The target is a cupin type-2 domain-containing protein from bacteria, a member of a family known for its compact beta-barrel fold.

Target sequence: MNILHKEEGTKVELAEECTVLEYHLNDKDINVAVADINGRYPLEGRIVNEVCKEIGYIIEGEGIIVIEDQEIKLKKGSAVLINSGERYYWEGKMKMLISCTPEWYPEQHRDVE

The binder is a 67-residue minibinder built as two helices joined by a glycine-rich turn.

Starting design: VTYASVTQDMAAVKEQIAAVNAQIAAAEAEGGGGARRRLRRLRRRRYRLHVRLRRRYLLRYMIQRQQ

Predicted complex (target, then binder):
């Protein structure tokens, strides 16, 4: 069992529009973070997880996800599953829980159009 | 390669993005057929600069993780 309180999280800036609080729970199979999105992330193009599956759960705010050929409205309490290989971006003013399996790592992340 | 040096490189990339954004705004205000081709080139360059910036955010993240 590993536990971290919010104050023990590591603040990471992934863009001006996306700040993340990472909880280093030290597990290779799953991770969790809280993302604050304010605007379009990424600002240009899309992102892809080549390995990880990602769940986003909207804690506060509202916005959209554009994923492949779909634009989907998101509000407090929305949950989205993003499979590996799917091309997406977020847009809105949202705080969300992000969890990936396996644990997210930069080398599987891709920037695409 | 340090967190500070990557942060400095990122500032330079952000300045280049600001310059390209200004060029895009000017081309949009002009209009016309020549502007269409110029806008395509400028938007492609802006995309590449954003990818470069994101890669530096990731590099800085990796440095942060290693301490």
């Amino acid at each position: 069992m590993n536990i971290l309180h919010k104050e023990e999280g590591t603040k990471v800036e992934l863009a001006e529009e996306c700040t993340v609080l990472e909880y280093h729970l030290n597990d290779k199979d799953i991770n969790v973070a809280v993302a604050d999105i304010n605007g379009r992330y990424p600002l240009e193009g899309r992102i892809v997880n080549e390995v990880c599956k990602e769940i986003g759960y909207i804690i506060e705010g509202e916005g959209i996800i554009v994923i492949e050929d779909q634009e989907i409205k998101l509000k407090k309490g929305s949950a989205v599953l993003i499979n590996s290989g799917e091309r997406y971006y977020w847009e809105g003013k949202m705080k969300m829980l992000i969890s990936c399996t396996p644990e997210w790592y930069p080398e599987q992340h891709r920037d695409v159009e | 390669v340090t967190y500070a040096s990557v942060t400095q490189d990122m500032a330079a990339v952000k300045e280049q993005i600001a310059a390209v954004n200004a060029q895009i705004a000017a081309a949009e205000a002009e209009g016309g057929g020549g502007a269409r081709r110029r806008l395509r080139r400028l938007r492609r360059r802006r995309y590449r600069l954003h990818v470069r910036l994101r890669r530096r955010y990731l590099l800085r993240y990796m440095i942060q993780r290693q301490q």

Nearly all of the binder's contacts come from helix 2, which lies across three stretches of the target: the strand from T10 to A15, the loop around L43 and E44, and the segment from W104 to E113. Helix 1 adds a single salt bridge, from K14 to the target's E16. Along helix 2, R46 and Y47 sit at the E44 end, with H50 and V51 close by. R54 reaches the target's Y41, H109 and D111. Further on, Y57 and R60 face E13, L58 and Y61 meet W104, M62 rests on P106, and Q64 hydrogen-bonds to the backbone of K11. The site is rich in acidic residues, and the binder is rich in arginine.

Everything here, structures and outcomes alike, is computed; no assay has tested any of it. Each trial edits the parent sequence, meaning the best design so far, which at first is the starting design.

## Trial 1: Y57I and R60W

Problem: In the parent sequence, binder Y57 packs on the target's E13, L14 and A15, while binder R60 forms a salt bridge with E13. The edits put a branched aliphatic side chain at 57 and a large aromatic one at 60. Can greasier side chains hold this strand?

Solution: The pair is predicted to destabilize the complex severely, and the parent sequence stays. The model finds no placement it trusts, so there are no new contacts to read. Losing the charge that pairs with E13 may contribute, but this trial cannot divide the blame between the edits.

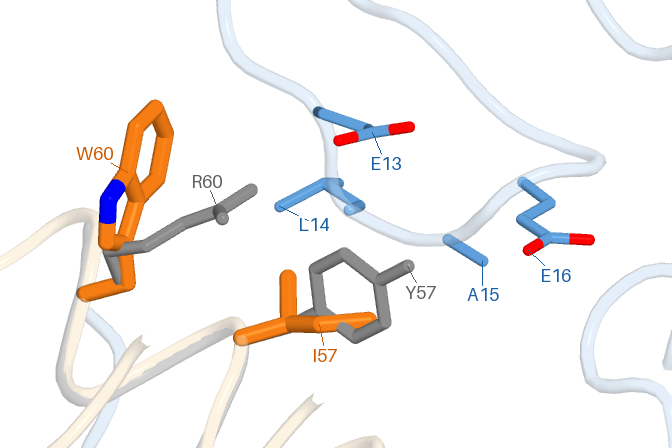
Y57I and R60W, laid onto the earlier design's pose, with the old side chains gray, the new ones orange and target residues E13, L14, A15 and E16 blue. Here and below, any dashes link polar atoms that lie close in one sampled model; only those that persist from model to model count as bonds in the text.

## Trial 2: Y47T and R65T

Problem: Binder Y47 packs on the target's E44, G45, V112 and E113 and hydrogen-bonds to the backbone of V112 and E113. Binder R65 only grazes E22, H24 and E103. What happens when both become threonine, small and uncharged?

Solution: The double edit is predicted to be highly damaging, so the parent sequence is unchanged. Again the binder has no reliable predicted position. Threonine is much smaller than tyrosine and would cover less of the target, which is a possible reason, though the edit at 65 is not ruled out.

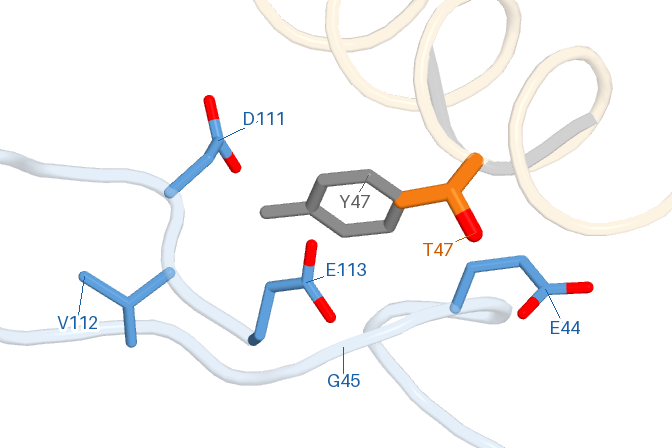
Y47T, laid onto the earlier design's pose, with target residues E44, G45, D111, V112 and E113.

## Trial 3: Y47Q and Y57N

Problem: Two tyrosines change to amides. Y47 has the contacts just described, around E44 and V112 to E113; Y57 packs on the target's E13, L14 and A15. Can polar side chains without rings do the work of both?

Solution: The complex is predicted to be strongly destabilized, and the parent sequence carries on. No dependable pose emerges. Both edits remove an aromatic ring, so lost packing is a fair suspicion, but the two positions cannot be told apart here.

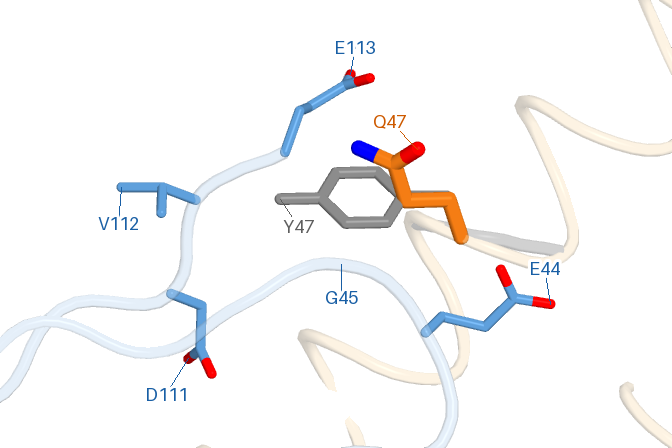
Y47Q, laid onto the earlier design's pose, with target residues E44, G45, D111, V112 and E113.

## Trial 4: Y47F

Problem: This edit takes only the hydroxyl from binder Y47 and keeps the ring. The old side chain both packs on the target's E44, G45, V112 and E113 and hydrogen-bonds to the backbone of V112 and E113. How much do those hydrogen bonds matter?

Solution: The edit is predicted to be tolerated, with essentially no change, so the parent sequence is kept. F47 still packs on the same four target residues, while the hydrogen bonds are gone. The likely reading is that the retained ring preserves most of what this position offers.

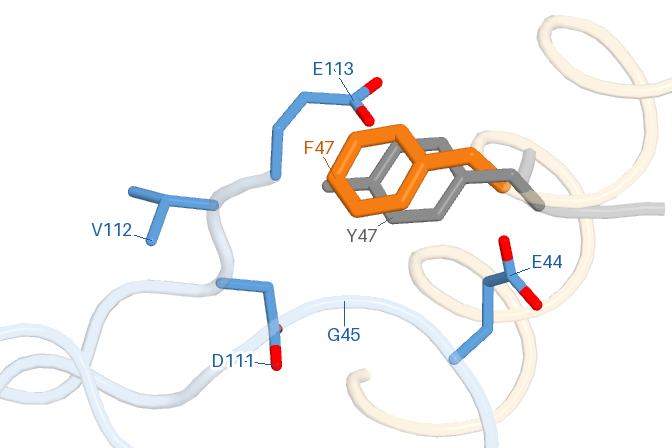
Y47F, with target residues E44, G45, D111, V112 and E113.

## Trial 5: V51A and R65N

Problem: Binder V51 packs on the target's D111, and binder R65 makes only slight contact with E22, H24 and E103. One edit trims a side chain; the other swaps a charge for a short amide. Does either edge of the interface have room to spare?

Solution: Together the edits are predicted to be very damaging, and the parent sequence stands. A51 has no lasting contact with the target, and N65 still only brushes E22 and H24. Elsewhere, Y57 gains a hydrogen bond to the backbone of E16, but Y47 loses its packing on E44 and G45 and its hydrogen bond to the backbone of V112. Alanine's smaller size may leave a gap, although the pair hides each edit's share.

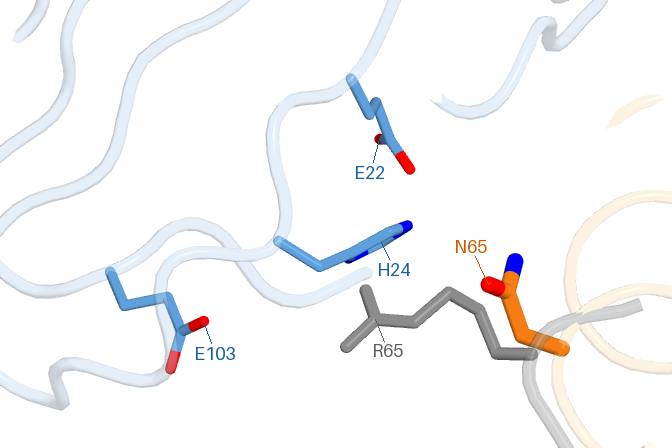
R65N, with target residues E22, H24 and E103.

## Trial 6: Y61H

Problem: Binder Y61 packs on the target's V12, E22, W104 and P106 and hydrogen-bonds to E22. Histidine is also aromatic and polar, but smaller. Is it a fair substitute?

Solution: In this parent sequence, Y61H is predicted to destabilize the complex by a wide margin, so it is not carried forward. The model cannot place the binder with confidence. Histidine's smaller ring may fill the space beside W104 and P106 less well.

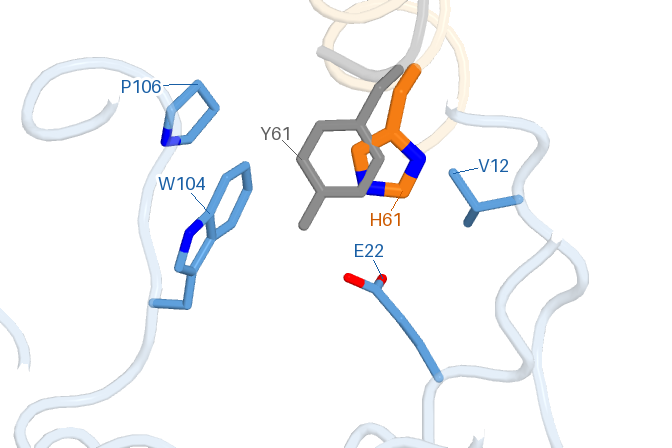
Y61H, laid onto the earlier design's pose, with target residues V12, E22, W104 and P106.

## Trial 7: R54K and Y61G

Problem: Binder R54 packs on the target's Y41 and D111, hydrogen-bonds to Y41 and H109, and forms a salt bridge with D111. Binder Y61 has the contacts listed in the previous trial. Lysine keeps the positive charge at 54; glycine removes the side chain at 61. Is the charge enough?

Solution: The pair is predicted to be severely damaging, and the parent sequence remains. No trustworthy pose results. Glycine offers nothing to pack on W104 or P106, which may weigh heavily, but the effect of R54K stays unknown.

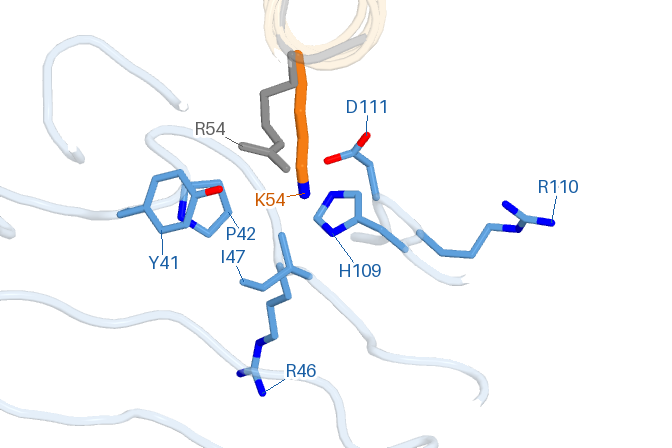
R54K, laid onto the earlier design's pose, with target residues Y41, P42, R46, I47, H109, R110 and D111.

## Trial 8: R54Q

Problem: Now position 54 changes alone. Glutamine gives up the charge, and with it the salt bridge to the target's D111, but it can still hydrogen-bond. Is that a poor trade?

Solution: The edit is predicted to be advantageous, a plain gain, and R54Q joins the parent sequence. Q54 turns to the target's E44, packing on it and hydrogen-bonding to its backbone. Nearby, Y47 now hydrogen-bonds to E113, H50 to E44, and Y57 to the backbone of E16, while R46 loses its contacts with E44 and Y47 its packing on G45. An uncharged amide suits a backbone hydrogen bond, which may help, though the contacts do not fully account for the gain.

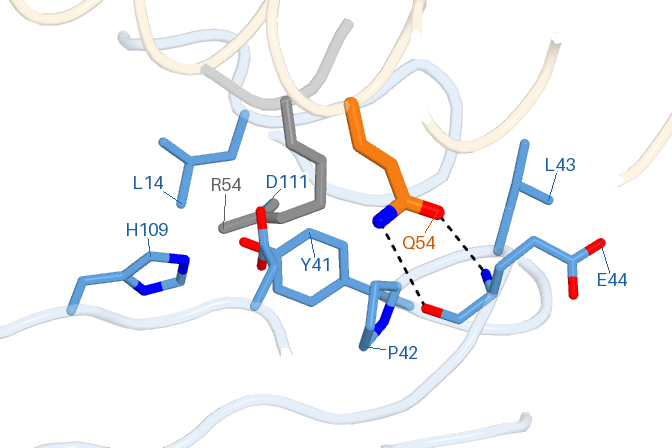
R54Q, with target residues L14, Y41, P42, L43, E44, H109 and D111.

## Trial 9: Y47F and Q64P

Problem: In the new parent sequence, binder Y47 packs on the target's E44 and hydrogen-bonds to E113, and binder Q64 hydrogen-bonds to the backbone of K11. Phenylalanine drops a hydroxyl; proline goes into the helix. Can the binder absorb both?

Solution: This combination is predicted to be strongly destabilizing, so the parent sequence holds. The binder shifts on the target. F47 packs on E44, G45, V112 and E113, yet P64 keeps no stable contact. H50 loses its hydrogen bond to E44, and Q54 now bonds to the backbone of L14 instead of E44. Proline tends to disrupt helices and cannot replace glutamine's hydrogen bond, so it is the likelier culprit, given that Y47F alone was tolerated in the earlier parent.

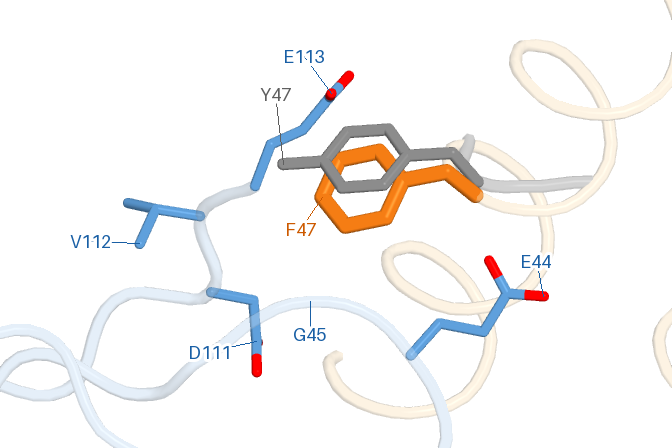
Y47F, with the old binder laid onto the new pose and target residues E44, G45, D111, V112 and E113.

## Trial 10: Y47R and Y61H

Problem: Binder Y47 touches the target's E44 and E113, as before. Binder Y61 now packs on V12, L14, E22, W104 and P106 and hydrogen-bonds to E22. Arginine brings charge to 47, and histidine returns at 61. How do they fare together?

Solution: The pair is predicted to be tolerated, about level with the parent sequence, which is kept. R47 packs on E44. H61 keeps V12, L14, W104 and the hydrogen bond to E22, but loses its packing on P106. L58 now reaches P106, M62 reaches E107, and R65 forms a salt bridge with E22. These added contacts may offset the smaller ring; why histidine fares so differently than in the first parent is not clear.

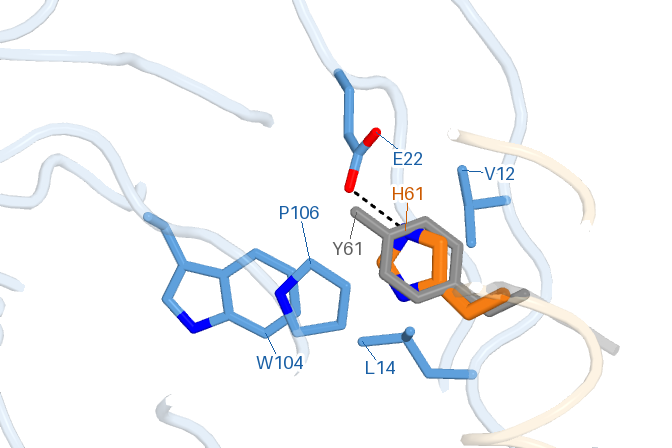
Y61H, with target residues V12, L14, E22, W104 and P106.

## Trial 11: Q54L and Q64L

Problem: Binder Q54 packs on the target's E44 and hydrogen-bonds to its backbone; binder Q64 hydrogen-bonds to the backbone of K11. Leucine is similar in size to glutamine but cannot hydrogen-bond through its side chain. Is bulk sufficient?

Solution: The double edit is predicted to be extremely damaging, leaving the parent sequence as it was. The prediction gives no pose worth interpreting. Losing two polar links to the target's backbone is a plausible cause, with the shares unresolved.

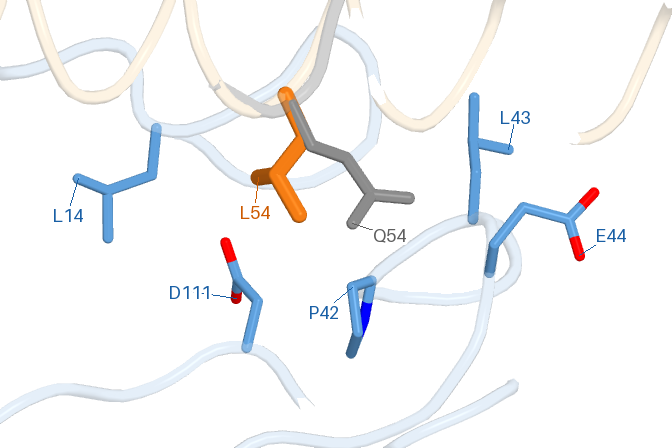
Q54L, laid onto the earlier design's pose, with target residues L14, P42, L43, E44 and D111.

## Trial 12: R60H

Problem: Binder R60 forms a salt bridge with the target's E13. Histidine is shorter and mostly uncharged at neutral pH. Will it serve?

Solution: No; this single edit is predicted to destabilize the complex greatly, and the parent sequence keeps R60. The binder's position becomes uncertain. The probable reason is a weakened or missing charge pair with E13.

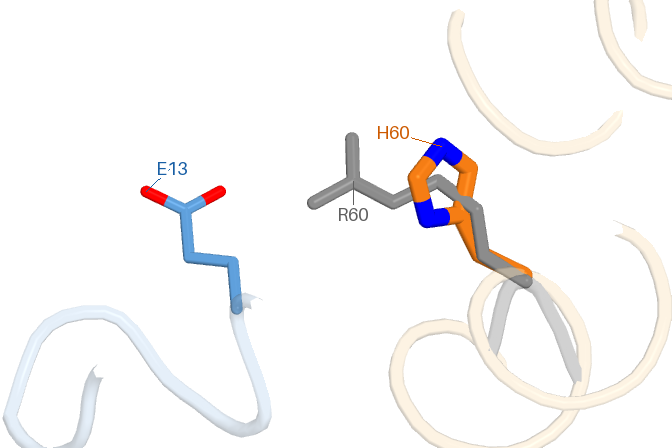
R60H, laid onto the earlier design's pose, with target residue E13.

## Trial 13: Y47R

Problem: Arginine returns at 47, this time alone. The tyrosine it replaces packs on the target's E44 and hydrogen-bonds to E113. Does the position need its ring?

Solution: Apparently not: the edit is predicted to be neutral, and the parent sequence stays. R47 still packs on E44, and V51 now packs there too. Arginine's long side chain and positive charge suit an acidic neighbour, which may make up for the lost hydrogen bond.

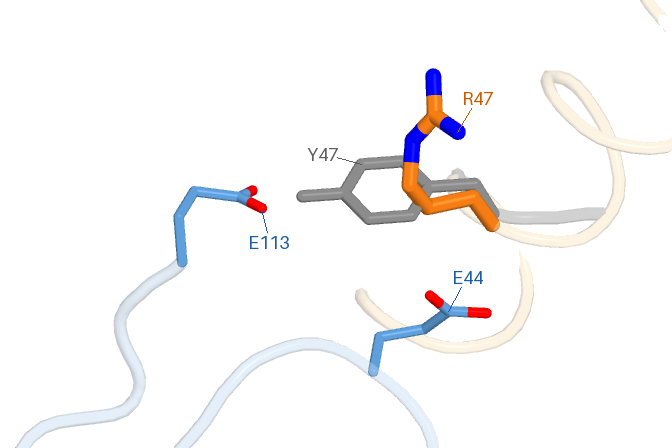
Y47R, with target residues E44 and E113.

## Trial 14: Y47R and L58F

Problem: The same arginine edit is joined by a change at 58, where binder L58 packs on the target's H109. Phenylalanine is larger and aromatic. What does it add?

Solution: The pair is predicted to stabilize the complex, a plain improvement, and both edits enter the parent sequence. F58 packs on P106 as well as H109, while Y61 gives up P106. R47 and V51 pack on E44, and Q54 gains a hydrogen bond to the backbone of L43. Since Y47R alone changes little, the gain probably depends on L58F and its broader ring, though L58F is never tried by itself.

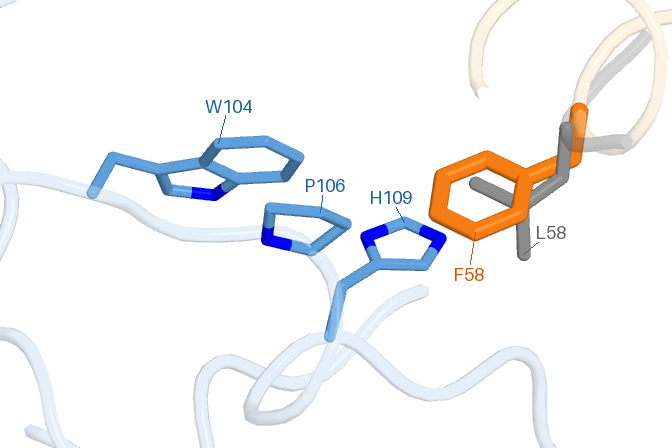
L58F, with target residues W104, P106 and H109.

## Trial 15: Y57I

Problem: Isoleucine comes back at 57, now without a partner. Binder Y57 packs on the target's E13, L14 and A15. Can an aliphatic side chain take over?

Solution: The edit is predicted to be damaging, clearly though not drastically, so the parent sequence keeps Y57. I57 packs on the same three target residues, so the listed contacts do not explain the loss. The missing aromatic ring is one possibility.

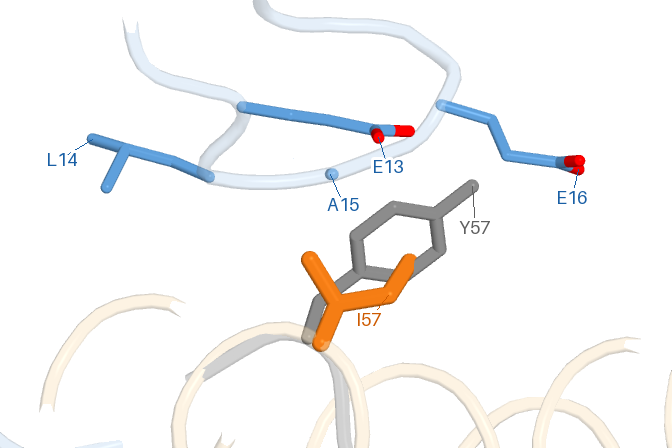
Y57I, with target residues E13, L14, A15 and E16.

## Trial 16: R60W

Problem: Tryptophan also returns alone, replacing the binder arginine that pairs with the target's E13. Does size make up for charge?

Solution: It does not: R60W is predicted to be severely damaging, and the parent sequence is retained. The binder settles in a different pose, where W60 has only a faint contact with T10. As with histidine, the loss of the charge pair with E13 is the likely reason.

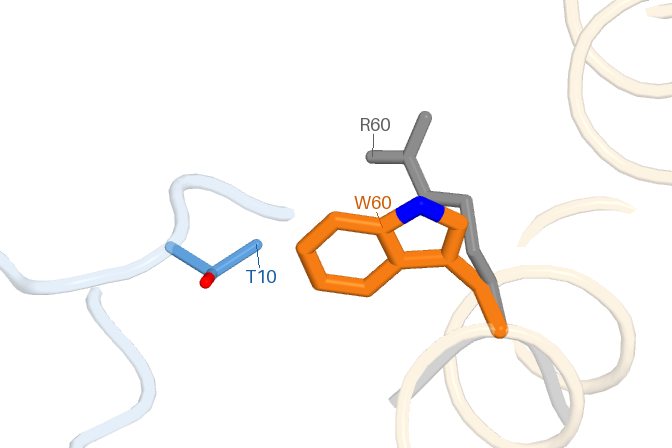
R60W, with the old binder laid onto the new pose and target residue T10.

## The design that comes out ahead

The overall best is the parent sequence formed in trial 14, which carries Y47R, R54Q and L58F. It is predicted to be far better than the starting design, with a confidently modelled interface.

Final design: VTYASVTQDMAAVKEQIAAVNAQIAAAEAEGGGGARRRLRRLRRRRRRLHVRLQRRYFLRYMIQRQQ

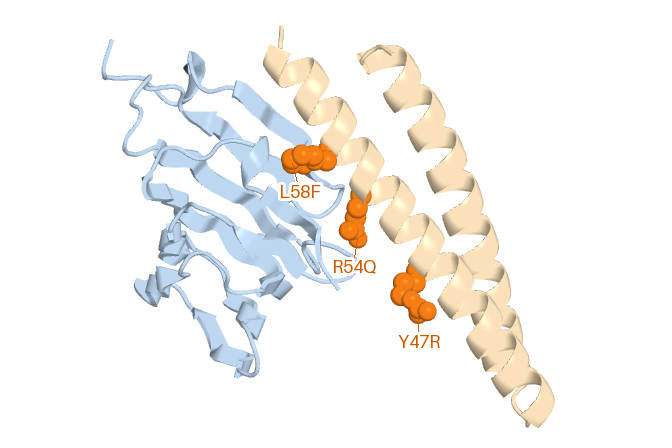
The whole final complex, with the target pale blue, the binder pale orange and the side chains that differ from the start shown as orange spheres.

## What this target wants from a binder

The predictions favor a helix that matches its chemistry to each part of the site. Facing the target's E13, they favor arginine at 60: histidine and tryptophan each fail there alone. Beside it, tyrosine at 57 is preferred to isoleucine on the E13 to A15 strand.

Near the target's E44, position 54 favors glutamine, which reaches the loop's backbone, over arginine. Leucine and lysine there appear only in failing pairs, so their own effects are open. Position 47 is more forgiving: tyrosine, phenylalanine and arginine perform alike where tested alone, while threonine and glutamine are seen only in failing pairs.

Around the target's P106 and H109, an aromatic ring at 58 looks favorable, at least alongside R47. At 61, tyrosine, which meets V12, W104 and E22, is the safer choice; histidine's result depends on the rest of the sequence, and glycine appears only in a failing pair.

Glutamine at 64, bonded to the backbone of K11, is worth keeping, since proline and leucine both occur in failing pairs. Valine at 51 is also best left alone, on similarly shared evidence. The predictions advise against giving up the charge facing E13, putting proline into the contacting helix, or assuming that more positive charge always helps against an acidic surface.